Side-chain choices in a minibinder against a bacterial SCP2 domain-containing protein

Target, a bacterial SCP2 domain-containing protein: MDTGDVRRRVRRAIDDARSRAQERRRHAAAAEEEGRRVLRVVAAPLFRTVASALKAEGYRFAVETPAGAVRLSPGGASEDVIEIALDTTRDPPALMGRMTYARGQRLLSDERVVAEHPALGDLAPEALLDFVLSALAPVVER

Starting minibinder, 64 residues: SNSPEEDRELALDLLKKLLEWLMKGADEEGRRALIREAEAYIADPKIGERAKAIFRAVLEILRA

Predicted complex (target, then binder):
């Protein structure tokens, strides 16, 4: 491998990185609009349905819709939080499932991708249900 | 009477249909079909009250 080959490979890598950065900016703008729609139209009604079902089982949960997220949390002083949040800082932008569980004085948290741009509107119902149900198990077990 | 597992599967199936309907534009024909299905489950004596709470919650969304 000669010096010309190294220079060409380095230049290609720099150009590829610049092109991906421009694409990330465009994708972030598109994902913001579609992601907010999915949170409002799909995630919020699901979380409200889940909260109502939990109330019938004797669990009190609140649903909150801060900017860019939908949250499900038990009432009172509990710090447990389950949320679906739009993250446009990722590449690609994504709807993230996030869980925070209080265990004594420790907070255990995790997150996973539920849907990615450009397919935010094609979110599979099974994926969303799977996330919510798996995230609830540690909260109802306490 | 249904087992708790049978009831859970019915509830999960209806929740999936609700989410699909919401994602596809929440059209009126689909709304009426989901209402009919939820009402039928609520009226079914084989289905336990825990699952019926889910079906009632679905009706709240559909009727809002």
């Amino acid at each position: 491998m000669d010096t010309g080959d190294v220079r060409r490979r380095v230049r290609r890598a720099i150009d590829d990185a610049r092109s991906r950065a421009q694409e990330r900016r465009r994708h972030a703008a598109a994902a913001e609009e579609e992601g907010r729609r999915v949170l409002r139209v799909v995630a919020a009604p699901l979380f409200r349905t889940v909260a109502s079902a939990l109330k019938a089982e004797g669990y009190r949960f609140a649903v909150e819709t801060p900017a860019g997220a939908v949250r499900l949390s038990p009432g009172g002083a509990s710090e447990d939080v389950i949320e679906i949040a739009l993250d446009t800082t990722r590449d690609p932008p994504a709807l993230m499932g996030r869980m925070t569980y209080a265990r004594g004085q420790r907070l255990l948290s995790d997150e996973r991708v539920v849907a990615e741009h450009p397919a935010l509107g094609d979110l599979a119902p099974e994926a969303l249900l799977d996330f919510v149900l798996s995230a609830l198990a540690p909260v109802v077990e306490r | 009477s249904n087992s708790p597992e049978e009831d859970r599967e019915l509830a999960l199936d209806l929740l999936k249909k609700l989410l699909e309907w919401l994602m596809k534009g929440a059209d009126e024909e689909g709304r009426r079909a989901l209402i009919r299905e939820a009402e039928a489950y609520i009226a079914d004596p084989k289905i336990g009250e825990r699952a019926k709470a889910i079906f009632r919650a679905v009706l709240e969304i559909l009727r809002a």

The site spans two stretches of the target. One is helical and runs from Arg37 to Glu57, with nonpolar Val42, Pro45 and Leu46 followed by polar Arg48, Thr49 and Ser52. The other begins with a loop at Gly121 to Leu123 and continues into a helix carrying Pro125, Glu126, Leu128, Leu129 and Leu133.

All structures and outcomes here are computed, and none has been confirmed by experiment. Each round makes one mutation in the baseline, meaning the best design so far.

Round 1. The isoleucine 54 to valine mutation, in binder helix 3, greatly boosts predicted affinity. The starting design cannot be placed reliably on the target, whereas the mutant settles into a pose with Val54 just grazing target Ala53. Valine keeps the branched shape but is one carbon smaller, which may let the helix seat better, though so light a contact hardly explains so large a gain. Val54 is carried forward.

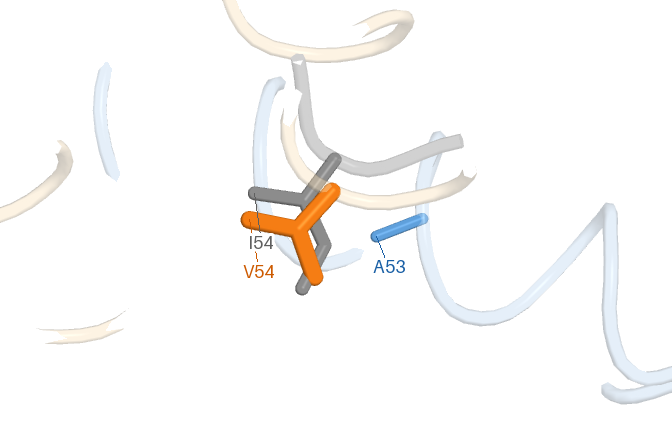
Isoleucine 54 to valine beside target Ala53, with the old side chain in gray, the new one in orange and target residues in blue. Only one of the repeated predictions is pictured each time, with dashes for its possible hydrogen bonds; the text counts only contacts that most of the models share.

Round 2. Computed against the baseline, valine 58 to glutamine in helix 3 is strongly negative for binding. Either side chain only brushes target Thr49, but contacts shift elsewhere. Binder Leu15 moves from target Leu129 to Leu46 and Thr49, binder Met23 trades target Asp122 for Gly121, and binder Ala57 leaves target Ser52. The longer, polar side chain seems to disturb how both binder helices sit, and Val58 stays.

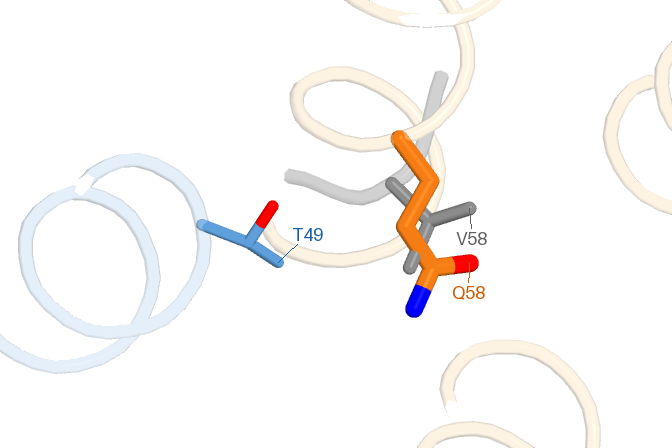
Valine 58 to glutamine, with target Thr49.

Round 3. With leucine 18 changed to phenylalanine in helix 1, modelled binding is enhanced. Leu18 skims target Thr49, and Phe18 skims both Thr49 and Pro45. The larger ring may fill space between the binder and the target helix more completely, although its direct contacts remain light. Phe18 joins the baseline.

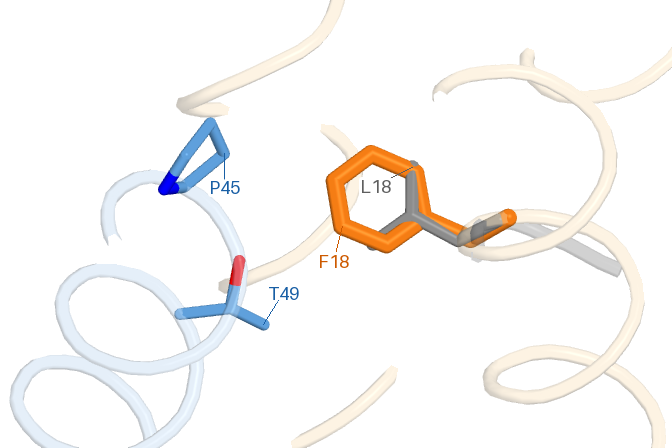
Leucine 18 to phenylalanine, with target Pro45 and Thr49.

Round 4. The isoleucine 61 to glutamate form is predicted to perform better than the baseline. Ile61, in helix 3, rests against target Thr49. Glu61 instead lies against target Pro45 and Arg48 and forms a salt bridge with the arginine. Either the charge pairing or the new packing could account for the gain, and Glu61 is kept.

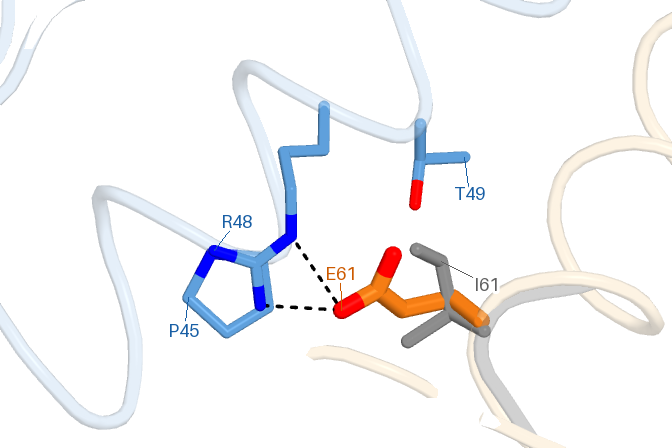
Isoleucine 61 to glutamate, with target Pro45, Arg48 and Thr49.

Round 5. Next is glutamate 61 to phenylalanine, and the result is expected to bind about as tightly as the baseline. The ring keeps the contact with target Pro45 but gives up Arg48, while binder Leu12 picks up target Leu133. The salt bridge therefore looks replaceable. Glutamate and phenylalanine both reach Pro45, which isoleucine does not, so that may be the more useful feature. Glu61 stays.

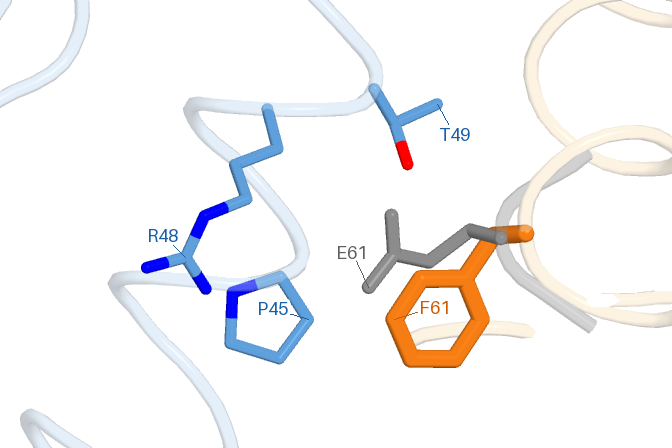
Glutamate 61 to phenylalanine, with target Pro45, Arg48 and Thr49.

Round 6. The glutamate 20 to proline variant shows a large loss in predicted affinity. Glu20 sits against target Pro125, and with proline in its place the binder no longer has a dependable pose. Proline lacks the backbone NH needed for helical hydrogen bonding, so it probably distorts helix 1 where it meets the target. Glu20 is retained.

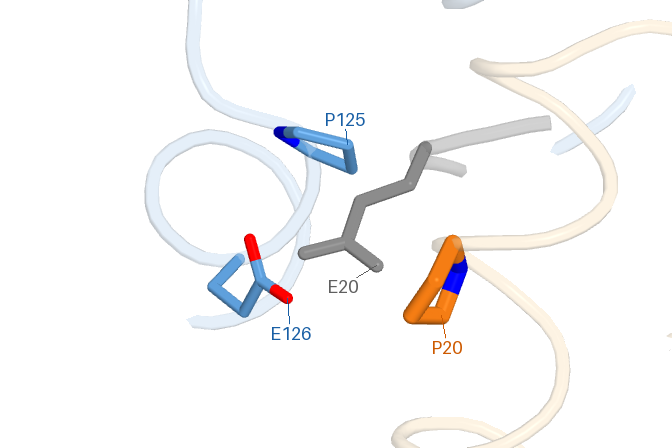
Glutamate 20 to proline, with target Pro125 and Glu126.

Round 7. The arginine 50 to alanine mutation in helix 3 leaves predicted affinity about where it is. Arg50 lies against target Glu57 and forms a salt bridge with it, while alanine scarcely reaches that residue. Charge pairs often gain little over their interactions with water, which may be the case here. The baseline keeps Arg50.

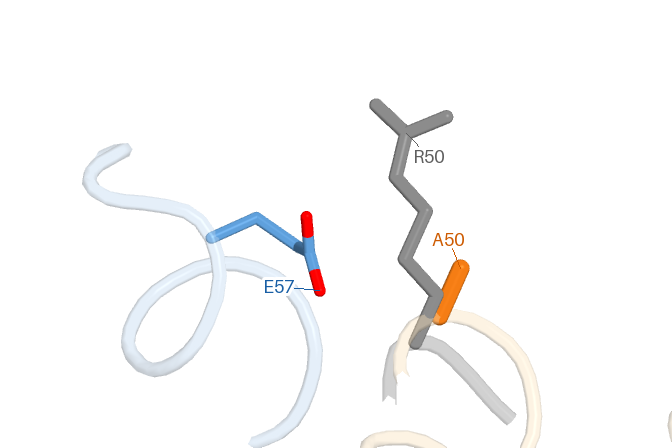
Arginine 50 to alanine, with target Glu57.

Round 8. Alanine 64 to serine computes as flat for binding. This is the binder's C-terminal residue, just past helix 3, and neither side chain holds a lasting contact with the target. The added hydroxyl apparently has no partner there, and Ala64 stays.

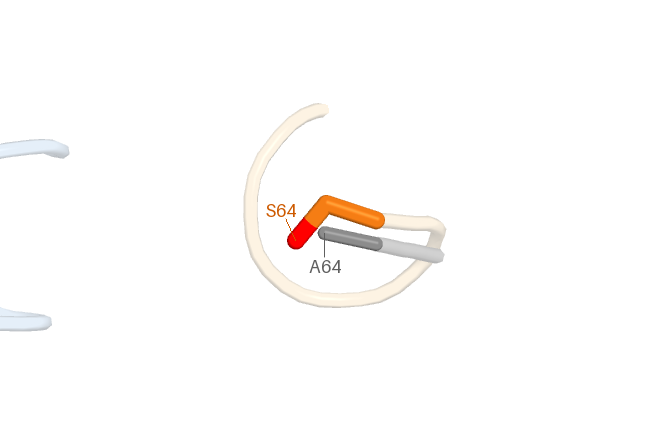
Alanine 64 to serine, with no target residue close enough to draw.

Round 9. In the leucine 15 to phenylalanine mutant, predicted binding is diminished. Leu15, in helix 1, meets target Leu129, and the ring adds target Leu46, Thr49 and Val50. Binder Phe18 also presses closer to target Thr49, but binder Glu20 ends up near the like-charged target Glu126. Crowding or that repulsion may outweigh the extra packing, so touching more residues is no guarantee of a gain. Leu15 stays.

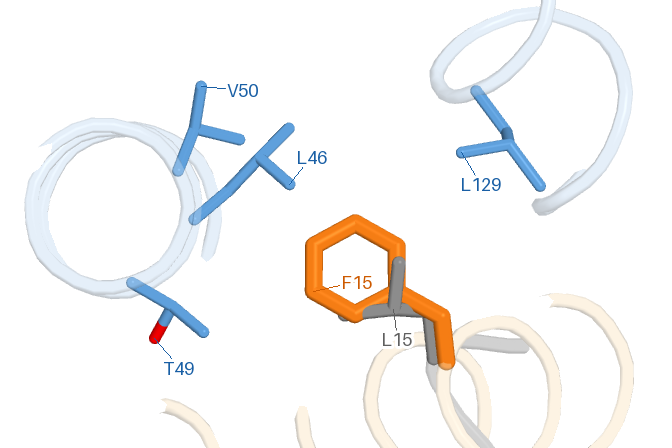
Leucine 15 to phenylalanine, with target Leu46, Thr49, Val50 and Leu129.

Round 10. As modelled, the phenylalanine 18 to glutamine form performs far worse than the baseline. Phe18 makes only glancing contact with target Pro45 and Thr49, yet the glutamine variant cannot be placed with any confidence. Taken with round 3, this suggests that the position needs hydrophobic bulk, perhaps partly to support the binder's own fold. Phe18 is retained.

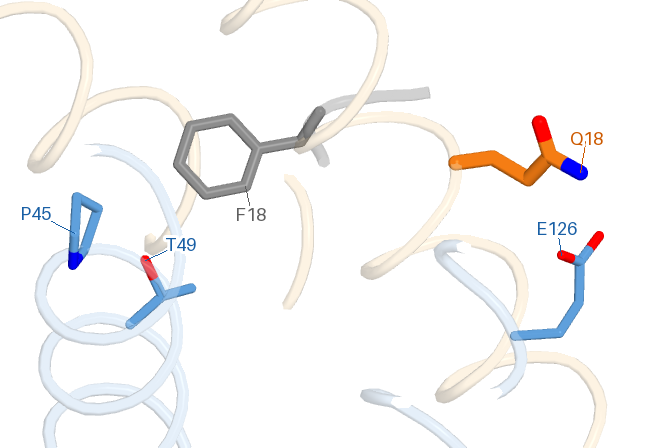
Phenylalanine 18 to glutamine, laid onto the earlier design's pose, with target Pro45, Thr49 and Glu126.

Round 11. Here the mutation is methionine 23 to phenylalanine in helix 1, and the prediction is a looser binder. Met23 fits against target Val42, Asp122, Leu123 and Pro125. The ring loses Asp122, keeps the others and adds target Val38 and Gly121. A rigid, bulky group may suit this space between helix and loop less well than a slender chain. Met23 stays.

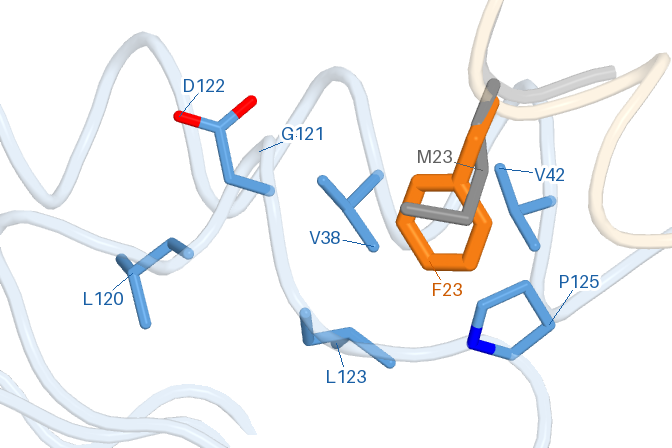
Methionine 23 to phenylalanine, with target Val38, Val42, Leu120 to Leu123 and Pro125.

Round 12. Leucine 22 to phenylalanine, also in helix 1, brings a large loss in computed affinity. Leu22 nestles against target Val42 and Pro45. Phe22 keeps both and adds target Val41, while binder Phe18 closes in on target Thr49. These contacts do not explain the drop, though the ring may be too large to sit comfortably against the target helix. Leu22 stays.

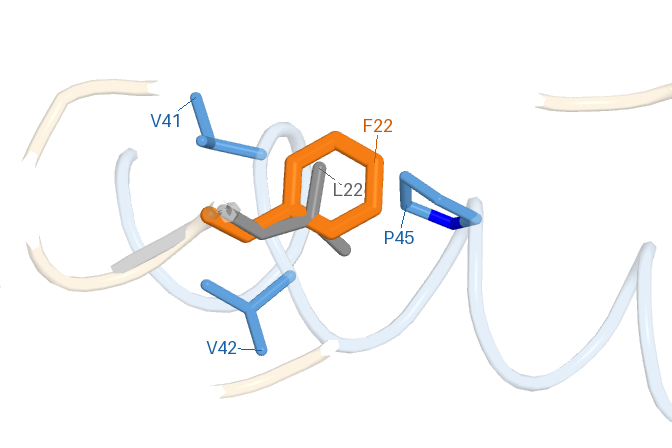
Leucine 22 to phenylalanine, with target Val41, Val42 and Pro45.

Round 13. The aspartate 27 to glycine mutation spares predicted affinity. The position lies in a binder loop and has no consistent target contact in either form. The loop seems to tolerate both the lost charge and the added flexibility, and the baseline keeps Asp27.

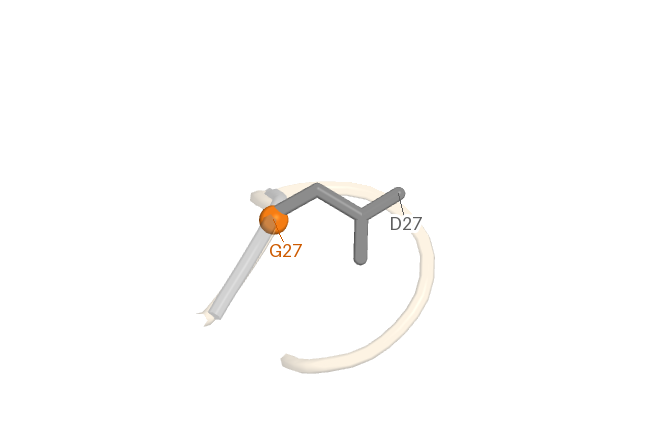
Aspartate 27 to glycine, with no target residue near enough to show.

Round 14. Computed against the baseline, methionine 23 to asparagine is neutral for binding. Asn23 keeps target Val42 but replaces methionine's other packing with hydrogen bonds to target Arg37 and the backbone of Gly121. Binder Glu61 also shifts from target Pro45 to Thr49. The polar contacts plausibly make up for the lost packing, so the trouble in round 11 looks like one of size or shape. Met23 is retained.

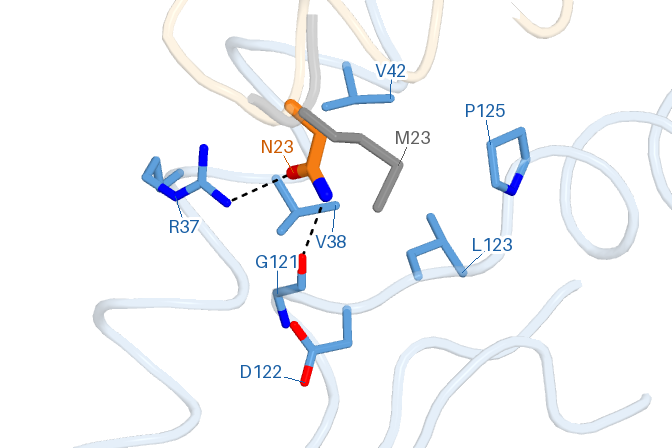
Methionine 23 to asparagine, with target Arg37, Val38, Val42, Gly121 to Leu123 and Pro125.

Round 15. With leucine 14 changed to phenylalanine, modelled binding is preserved. Neither residue engages the target steadily from this helix 1 position. The salt bridge between binder Lys16 and target Glu126 disappears at no evident cost, which suggests that it contributes little. Leu14 stays.

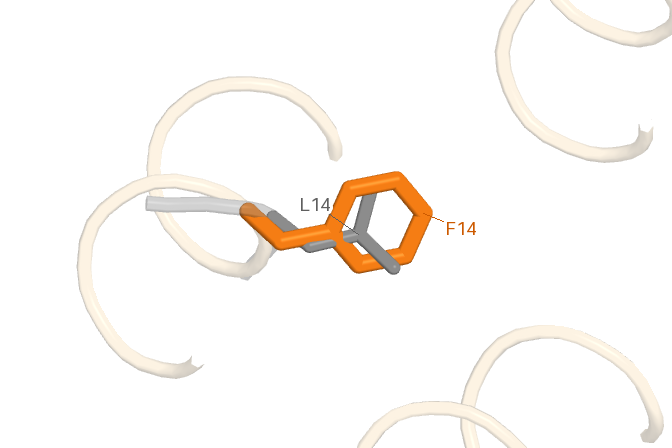
Leucine 14 to phenylalanine, with no target residue within drawing range.

Round 16. The lysine 16 to methionine form is predicted to perform on a par with the baseline. Lys16, in helix 1, lies along target Glu126 and pairs with its charge. Methionine loses the bridge but touches target Pro125, Glu126 and Leu129, while binder Leu19 lets go of Leu129. This looks like an even trade, and Lys16 stays.

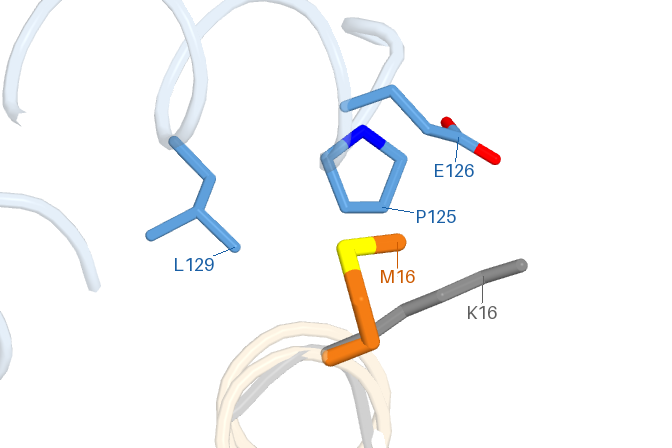
Lysine 16 to methionine, with target Pro125, Glu126 and Leu129.

The best design overall is the baseline from round 4, which combines isoleucine 54 to valine, leucine 18 to phenylalanine and isoleucine 61 to glutamate. It has a confidently modelled interface and is predicted to bind far better than the start.

Final sequence: SNSPEEDRELALDLLKKFLEWLMKGADEEGRRALIREAEAYIADPKIGERAKAVFRAVLEELRA

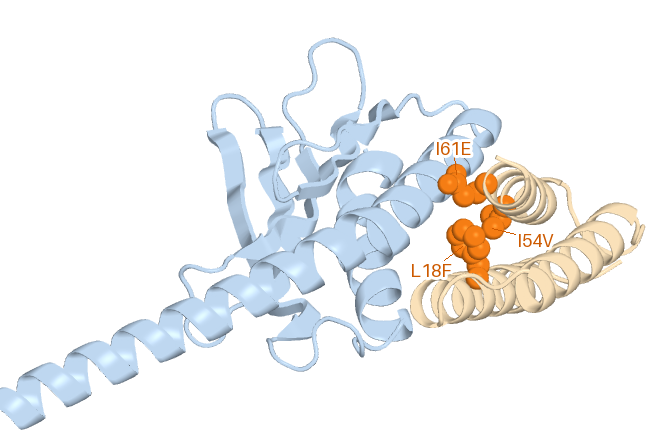
The final complex, with the target in pale blue, the binder in pale orange and the side chains that differ from the start as orange spheres.

The predictions favor a binder whose helix 1 lays medium-sized hydrophobic side chains across both stretches of the site. Binder Leu15 and Leu19 cover target Leu129, with Leu19 also reaching target Leu46, Pro125 and Leu128. Binder Leu22 covers target Val42 and Pro45, and position 23 meets the target loop about equally well with methionine or a hydrogen-bonding asparagine. Position 18 does best with phenylalanine among the residues tried.

On helix 3, they favor compact valines at 54 and 58, despite their faint contacts, and glutamate or phenylalanine at 61, near target Pro45. Binder Ala57 and Glu60 also meet the target around Ser52, though they, like Leu19, are untested. The salt bridges from binder positions 16, 50 and 61 each appear dispensable when removed singly. The changes to avoid in the binder are phenylalanine at 15, 23 and especially 22, glutamine at 18 or 58, and proline at 20.